User: Which surface of the target does this minibinder cover? The target is a bacterial rubrerythrin diiron-binding domain-containing protein.

Target sequence: MENKNDDVLELMRSYELLLKDLYALFALKISEEKEFWLKLSEEENKHAYWLEVLGANMQKQNISLNGDDRFNLPLMKSSISHIQESLEDFKKVEISLFDALTFASDMENSMIEKKFFEVFYGINDDFDRVMKLLKEETIAHSQRIEEKLKKCSTC

Starting binder: SERVRVLVRLQRRIWEFTMALFWARKEAIAAGASPADQKAILTDVATRLLTEILEELGERLTGEEIRDVIEFASKALNRVLNHIR

Modelled complex:
Amino acid sequence: MENKNDDVLELMRSYELLLKDLYALFALKISEEKEFWLKLSEEENKHAYWLEVLGANMQKQNISLNGDDRFNLPLMKSSISHIQESLEDFKKVEISLFDALTFASDMENSMIEKKFFEVFYGINDDFDRVMKLLKEETIAHSQRIEEKLKKCSTC
Amino acid sequence: SERVRVLVRLQRRIWEFTMALFWARKEAIAAGASPADQKAILTDVATRLLTEILEELGERLTGEEIRDVIEFASKALNRVLNHIR
């Protein structure tokens, strides 16, 4: 009865919600480019929704990720907690547009998101499709952020 | 699996690297460091953290992954250095 996929997929969803919160924070603290950050935040919220729907669909199929050795739940939980604490520290300081774009670029260009598709390939068709979509979105976000950085001569 | 464990750990280290550069720059500016001193501080922080990442994880990464981590760190550092007047 318990949704075993909720543990793994919920942690993946929590990561996307942390990015949503990060970009919402940048929108709040940085008056220029507010709509740029709000749009990125909304897109991360949609990614979290994709993972929620994926989890429901996998539960209907009785497919669980919790028994898969490829997932280390305690390590994933620790990493998410660490990122959440770092985000709270950001709330306490002024953040320039350059700071926000640089941090966002570094996060979106992380090789880890590009590698998840390779590691988790073949779990099932729905999971593989969502991972591919997340990869494509990361590439698009990186391009938009880099374009903004290139034009940021006075940051 | 061990592969997933390595990738999750690497993700955490990349987040820590990014945060450390952000905070090191903020602290150097608050302390009144000159542009040259800011660059020296950031270069030292980035070099130390990259070395730590490779010492911790390097034997469990492929050659391509090692190159990708070094390229990531170099691009992140150079972007900030080029921003400092």
């Amino acid at each position: 009865m318990e949704n075993k996929n909720d543990d793994v997929l919920e942690l993946m969803r929590s990561y996307e919600l942390l990015l949503k919160d990060l970009y919402a924070l940048f929108a709040l603290k940085i008056s220029e480019e507010k709509e740029f950050w709000l749009k990125l935040s909304e897109e991360e919220n949609k990614h979290a929704y994709w993972l929620e729907v994926l989890g429901a669909n996998m539960q209907k199929q009785n497919i669980s990720l919790n028994g898969d050795d490829r997932f280390n739940l305690p390590l994933m939980k620790s990493s998410i907690s660490h990122i959440q604490e770092s985000l709270e520290d950001f709330k306490k300081v002024e953040i320039s547009l350059f700071d926000a774009l640089t941090f966002a670029s570094d996060m979106e260009n992380s090789m880890i998101e590009k590698k998840f598709f390779e590691v988790f390939y073949g779990i099932n068709d729905d999971f593989d499709r969502v991972m591919k979509l997340l990869k494509e979105e990361t590439i698009a976000h990186s391009q938009r952020i880099e374009e903004k950085l290139k034009k940021c001569s006075t940051c | 699996s061990e592969r997933v464990r390595v990738l999750v750990r690497l993700q955490r280290r990349i987040w820590e690297f990014t945060m450390a550069l952000f905070w090191a720059r903020k602290e150097a500016i608050a302390a009144g460091a000159s542009p040259a001193d800011q660059k020296a501080i950031l270069t030292d922080v980035a070099t130390r953290l990259l070395t730590e990442i490779l010492e911790e994880l390097g034997e469990r990464l492929t050659g391509e992954e090692i190159r990708d981590v070094i390229e990531f760190a170099s691009k992140a550092l150079n972007r900030v250095l080029n921003h400092i007047r």

Reply: Its first and third helices cover a mostly helical face, where hydrophobic side chains lie among serines and acidic residues. All structures and binding effects here are computed rather than measured, so they may be mistaken.

User: What does V8L with R25A do to binding?

Reply: In the binder's first helix, Val8 rests against target Leu75 and Met76, and Arg25 forms a salt bridge with target Asp99. The pair weakens predicted binding sharply, and no reliable pose emerges. Alanine cannot keep the bridge and leucine may crowd its neighbours, but their effects cannot be separated.

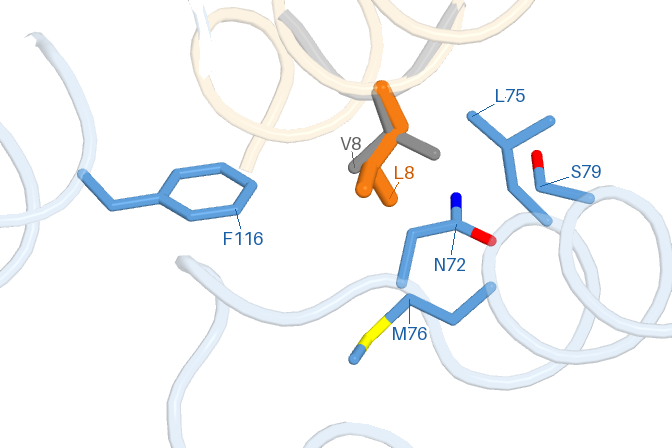
V8L overlaid on the starting pose near target Leu75 and Met76, with the old side chain gray, the new one orange and target residues blue. Dashes in these pictures mark polar contacts in a single prediction; the description keeps to bonds found in a majority of the models.

User: Does R79L enhance affinity over the reference, the best design so far?

Reply: Binder Arg79, in the third helix, touches target Phe98, Thr102 and Leu149, hydrogen-bonds to Ser105, and pairs with Asp106 and Glu146. Predicted affinity is greatly diminished, with no dependable placement. Leucine probably fails to satisfy this acidic patch.

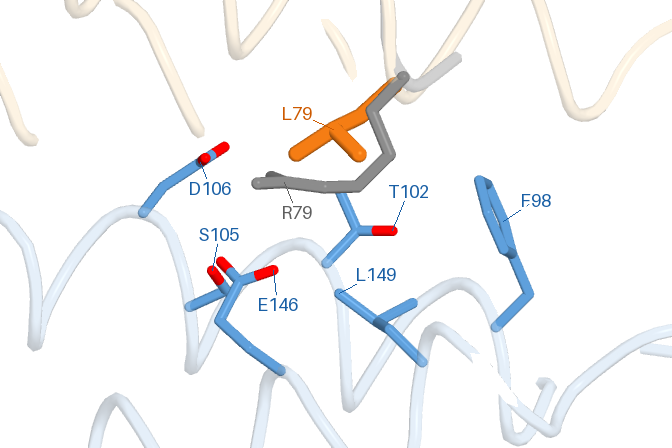
R79L overlaid on the reference pose near target Phe98, Asp106 and Glu146.

User: Does L10S give the target a stronger partner?

Reply: Binder Leu10, in the first helix, has no consistent target contact. The mutant is a weaker predicted partner. Serine only grazes target Met111 and Ile112, which explains little, though it may make the helix less stable.

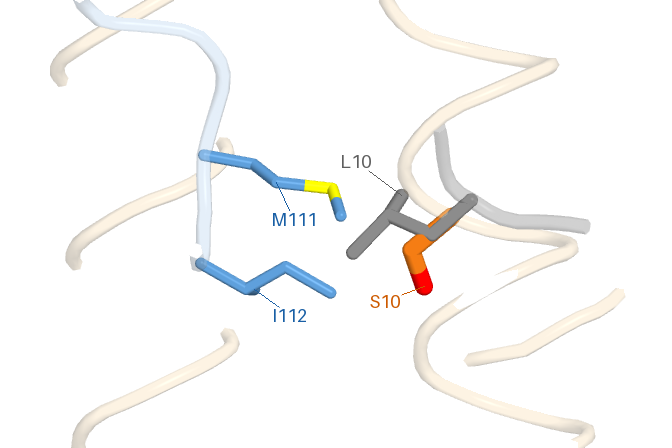
L10S beside target Met111 and Ile112.

User: Would F22L make the binder bind any differently?

Reply: Binder Phe22, in the first helix, lies against target Phe90, Val93 and Asp99. The mutant is expected to bind far more weakly, and its position is uncertain. Leucine likely cannot fill the space that the aromatic ring covers.

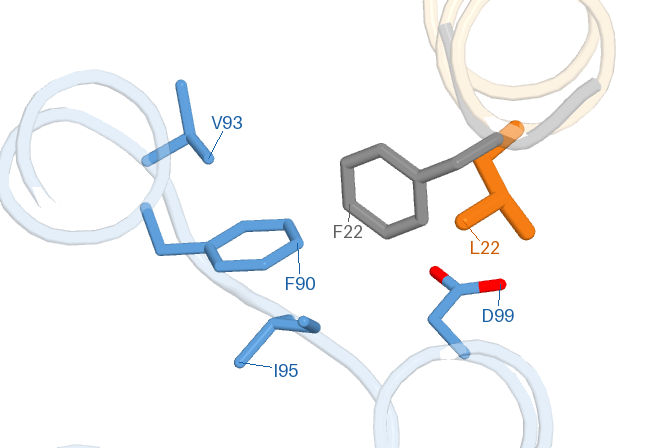
F22L among target Phe90, Val93, Ile95 and Asp99.

User: Is binding preserved with S1F and R25F?

Reply: Binder Ser1, in the opening loop, touches target Asp69 and Arg70, while binder Arg25 pairs with target Asp99. Predicted binding is heavily reduced, without a convincing pose. Losing that bridge is again a plausible cause, but the bulky new terminus could contribute.

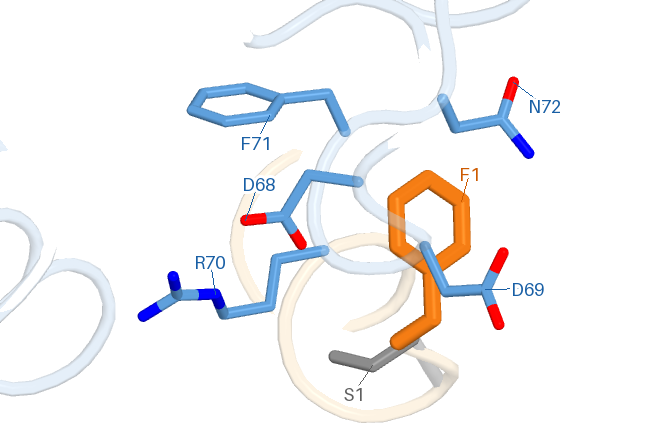
S1F overlaid on the reference pose near target Asp69 and Arg70.

User: Is the binder worse after H83M?

Reply: Binder His83, in the third helix, contacts target Phe98 and Cys155 and hydrogen-bonds to the latter's backbone. Yes, the mutant is predicted to bind much worse, with no trustworthy arrangement. Methionine lacks both the ring and its polar nitrogens, and either might matter.

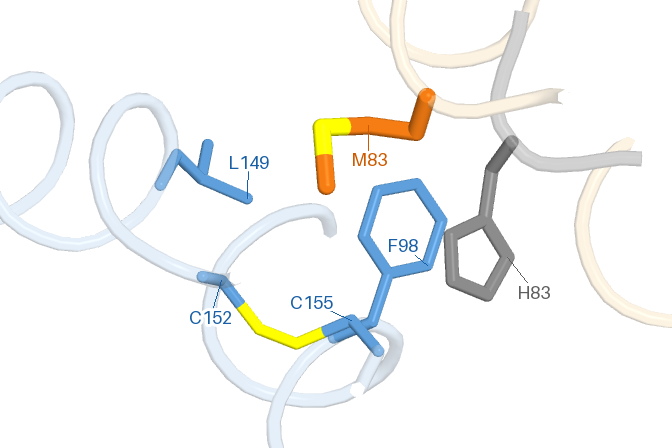
H83M near target Phe98, Cys152 and Cys155.

User: What do I14L and W15Y together do to binding?

Reply: In the binder's first helix, Ile14 touches target Ser110, and Trp15 sits against target Ile83, Phe103 and Met107. The mutations strengthen predicted binding, and this mutant becomes the reference. The pose shifts: binder Tyr15 hydrogen-bonds to target Ser79 and contacts His82 and Met107, while binder Leu14 brushes target Met111. Binder Gln11 gains a hydrogen bond to target Ser78 as binder Arg12 loses one. A smaller, polar ring may suit these serines, though neither mutation is tested alone.

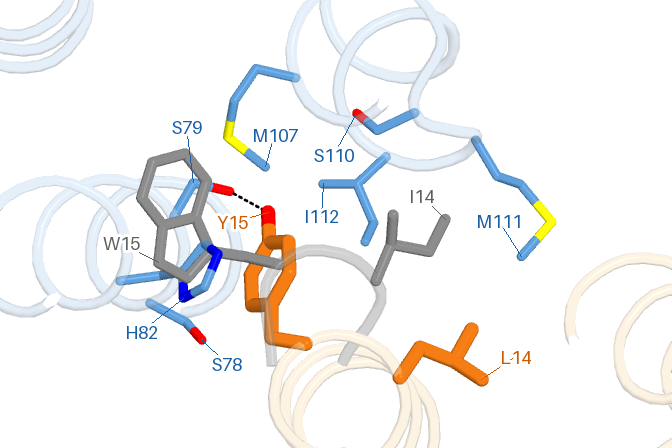
W15Y and I14L with target Ser79, His82, Met107 and Met111.

User: Does V8R enhance affinity over this reference?

Reply: Binder Val8 now nestles against target Pro74 and Leu75. No, computed affinity falls steeply, and no clear pose remains. A long, charged side chain probably fits poorly on this hydrophobic spot.

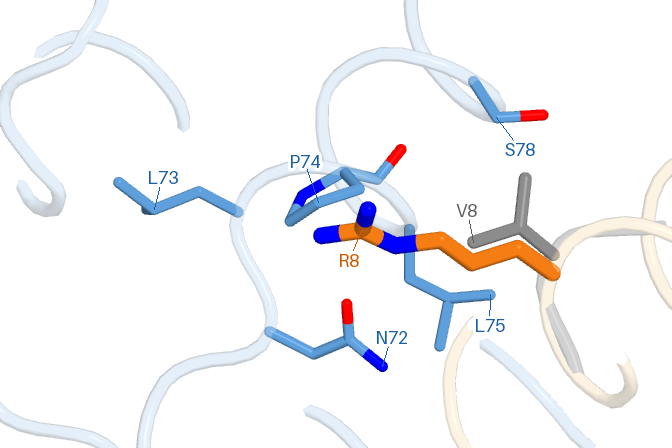
V8R overlaid on the reference pose near target Pro74 and Leu75.

User: Do V8Y and H83W give the target a stronger partner?

Reply: Binder Val8 touches target Pro74 and Leu75, and binder His83 touches target Phe98. The prediction is a much weaker partner. Tyrosine meets target Asn72, Leu75 and Met76, while tryptophan covers target Phe98 and Ser153 through Cys155, with a hydrogen bond to the Cys155 backbone. However, binder Gln11 loses its hydrogen bonds to target Ser78 and Ser79, suggesting that the added bulk disturbs the first helix's seating.

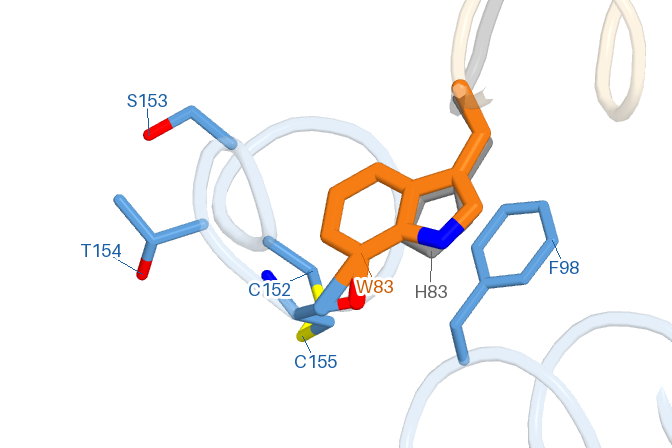
H83W beside target Phe98, Ser153, Thr154 and Cys155.

User: Would Y15E change how the binder binds?

Reply: Binder Tyr15 hydrogen-bonds to target Ser79 and leans on His82 and Met107. Yes, modelled binding is weaker. Glutamate keeps only target His82, and binder Gln11 loses its bond to target Ser78. A new salt bridge from binder Glu65 to target Lys115 apparently cannot make up for the ring and those bonds.

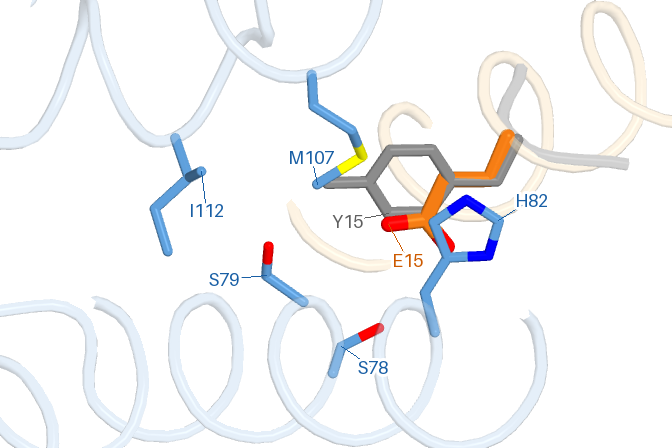
Y15E near target Ser79, His82 and Met107.

User: Is binding preserved with Q11R and R25I?

Reply: Binder Gln11, in the first helix, touches target Leu75 and Ile112 and hydrogen-bonds to Ser78, Ser79 and the Leu75 backbone. Binder Arg25 pairs with target Asp99. No, predicted binding is greatly reduced, leaving no credible pose. Disrupting either polar site could be responsible.

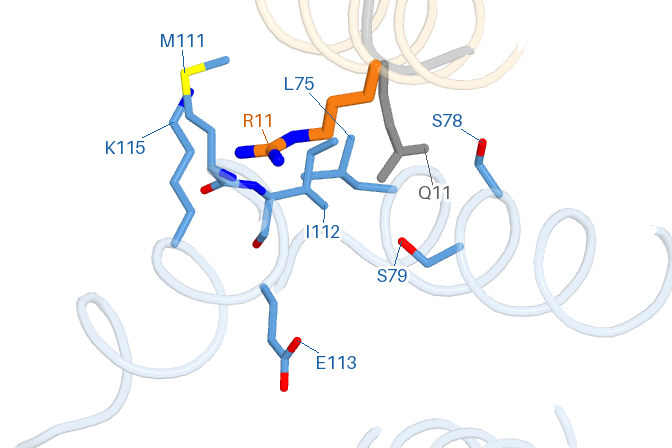
Q11R overlaid on the reference pose near target Leu75, Ser78 and Ser79.

User: Is the binder worse after E59D?

Reply: Binder Glu59, in the second helix, makes no lasting target contact. No, the mutant is predicted to bind about the same, and the reference stays. Aspartate also lies off the interface and keeps the charge, which probably explains the tolerance.

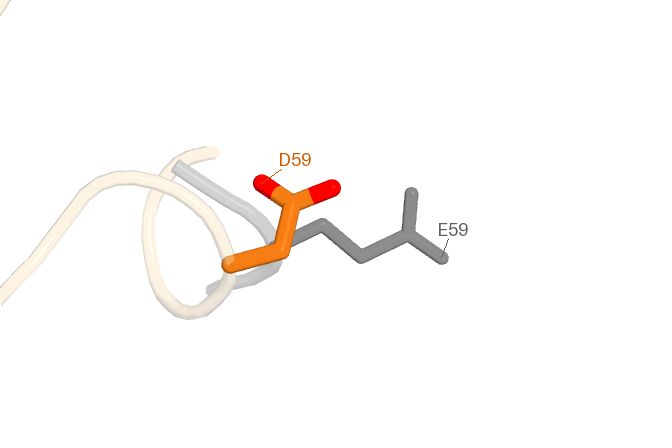
E59D, with no target residue close enough to draw.

User: What does R79E do to binding?

Reply: In this reference, binder Arg79 rests on target Phe98 and pairs with Asp106. The mutation weakens predicted binding drastically, and the pose is left in doubt. Glutamate brings a negative charge to an acidic patch, so repulsion is a likely cause.

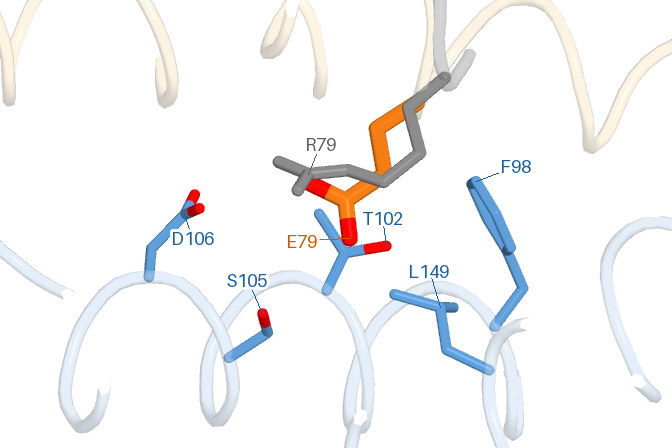
R79E overlaid on the reference pose near target Phe98 and Asp106.

User: Does the mutant with W23Y and N82R show enhanced affinity?

Reply: Binder Trp23, in the first helix, covers target Asp89 and Val93, while binder Asn82, in the third, has no regular target partner. No, predicted affinity is greatly diminished. Tyrosine hydrogen-bonds to target Asp89 but gives up the packing, and arginine finds no lasting contact. Binder Tyr15 also loses target Ser79. The broad tryptophan ring may matter, although N82R could share the blame.

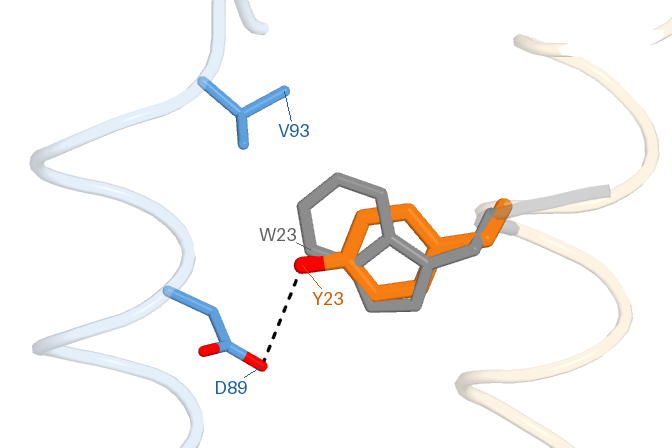
W23Y beside target Asp89 and Val93.

User: Does T18R give the target a stronger partner?

Reply: Binder Thr18, in the first helix, only just reaches target Asp106. Yes, this mutant is a stronger predicted partner and becomes the reference. Arginine lies against target Thr102 and forms a salt bridge with Asp106, while binder Arg79 switches its bridge from target Asp106 to Glu146. The gain probably comes from giving each acid its own positive partner.

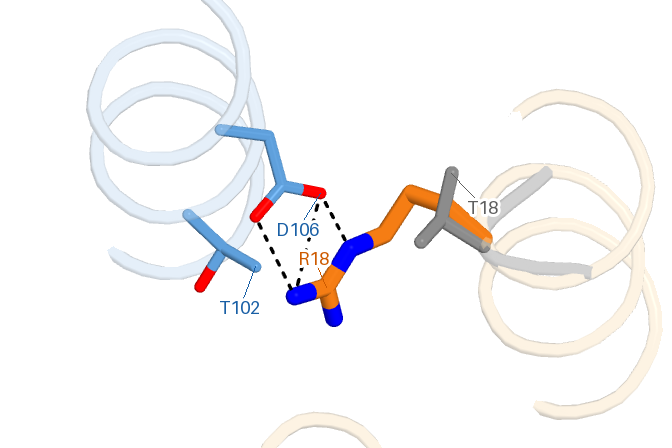
T18R beside target Thr102 and Asp106.

User: Would R79L with H83D leave it binding any differently?

Reply: Binder Arg79 now touches target Phe98 and Leu149 and pairs with Glu146, while binder His83 contacts target Phe98 and Cys155. Yes, the mutant is expected to bind more weakly. Both replacements keep only target Phe98, and binder Arg25 loses its bridge to target Asp99. Lost charge pairing and packing are plausible causes, but each mutation's share is unclear.

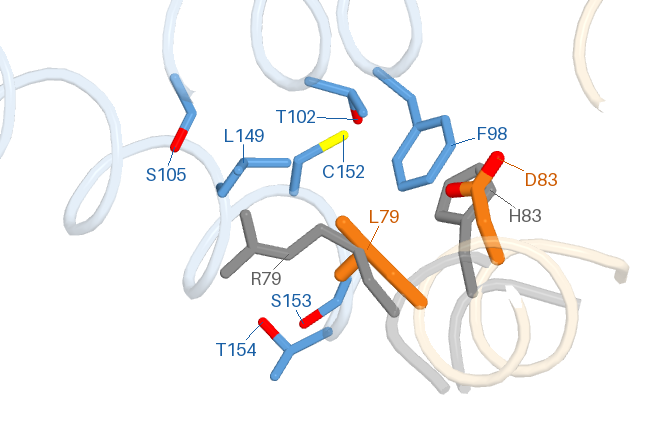
R79L and H83D near target Phe98, Leu149 and Cys152.

User: Is binding preserved with R18I and V80I?

Reply: Binder Arg18 touches target Thr102 and pairs with Asp106, and binder Val80, in the third helix, sits on target Phe98. No, computed binding is severely reduced. Binder Ile18 meets target Phe103 but cannot form the bridge, and binder Tyr15 loses target Ser79. Since binder Ile80 keeps its target Phe98 contact, the missing charge seems the likelier cause, though it is not isolated.

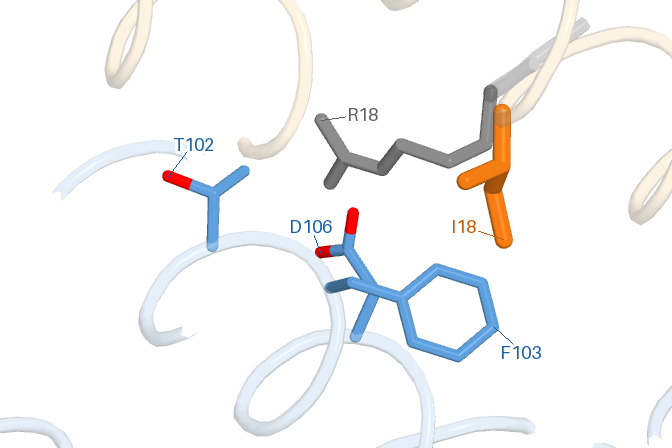
R18I near target Thr102, Phe103 and Asp106.

User: Is the binder worse after A76K?

Reply: Binder Ala76, in the third helix, does not regularly touch the target. No, predicted binding is about the same, and the reference stays. Lysine forms a salt bridge with target Asp106, but binder Arg18 loses target Thr102 and binder Arg79 loses target Leu149. Another partner for an already paired acid may add too little to outweigh the lost packing.

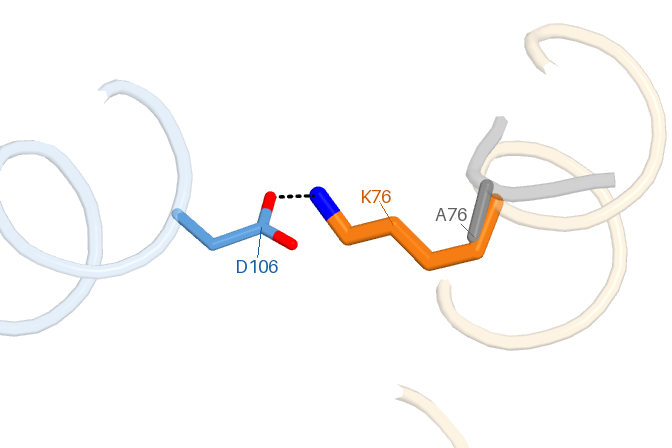
A76K beside target Asp106.

User: Which design is best overall?

Reply: The one carrying I14L, W15Y and T18R. It is predicted to bind far better than the start, with a confidently modelled interface.

Final binder: SERVRVLVRLQRRLYEFRMALFWARKEAIAAGASPADQKAILTDVATRLLTEILEELGERLTGEEIRDVIEFASKALNRVLNHIR

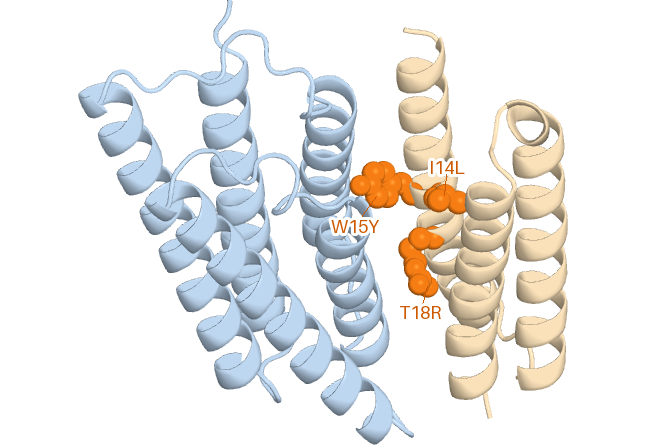
The whole final complex, with the target pale blue, the binder pale orange and the side chains changed by I14L, W15Y and T18R as orange spheres.

User: What does this target want from a binder?

Reply: The predictions favor a first helix that matches each patch it crosses. That means compact, hydrophobic Val8 against target Pro74 and Leu75, hydrogen-bonding Gln11 and Tyr15 at the target's Ser78 and Ser79, and large aromatic Phe22 and Trp23 around target Phe90 and Val93.

They also favor a positive partner for each of the main acids: binder Arg18 for target Asp106, binder Arg79 for target Glu146, and probably binder Arg25 for target Asp99, although that arginine is never mutated alone. Histidine remains the preferred residue at binder position 83, beside target Phe98 and Cys155.

They argue against bulk or charge at binder position 8, removing the ring at 15 or 22, and replacing those arginines with hydrophobic or acidic side chains. Adding a salt bridge to an acid that already has a partner brings no clear predicted gain.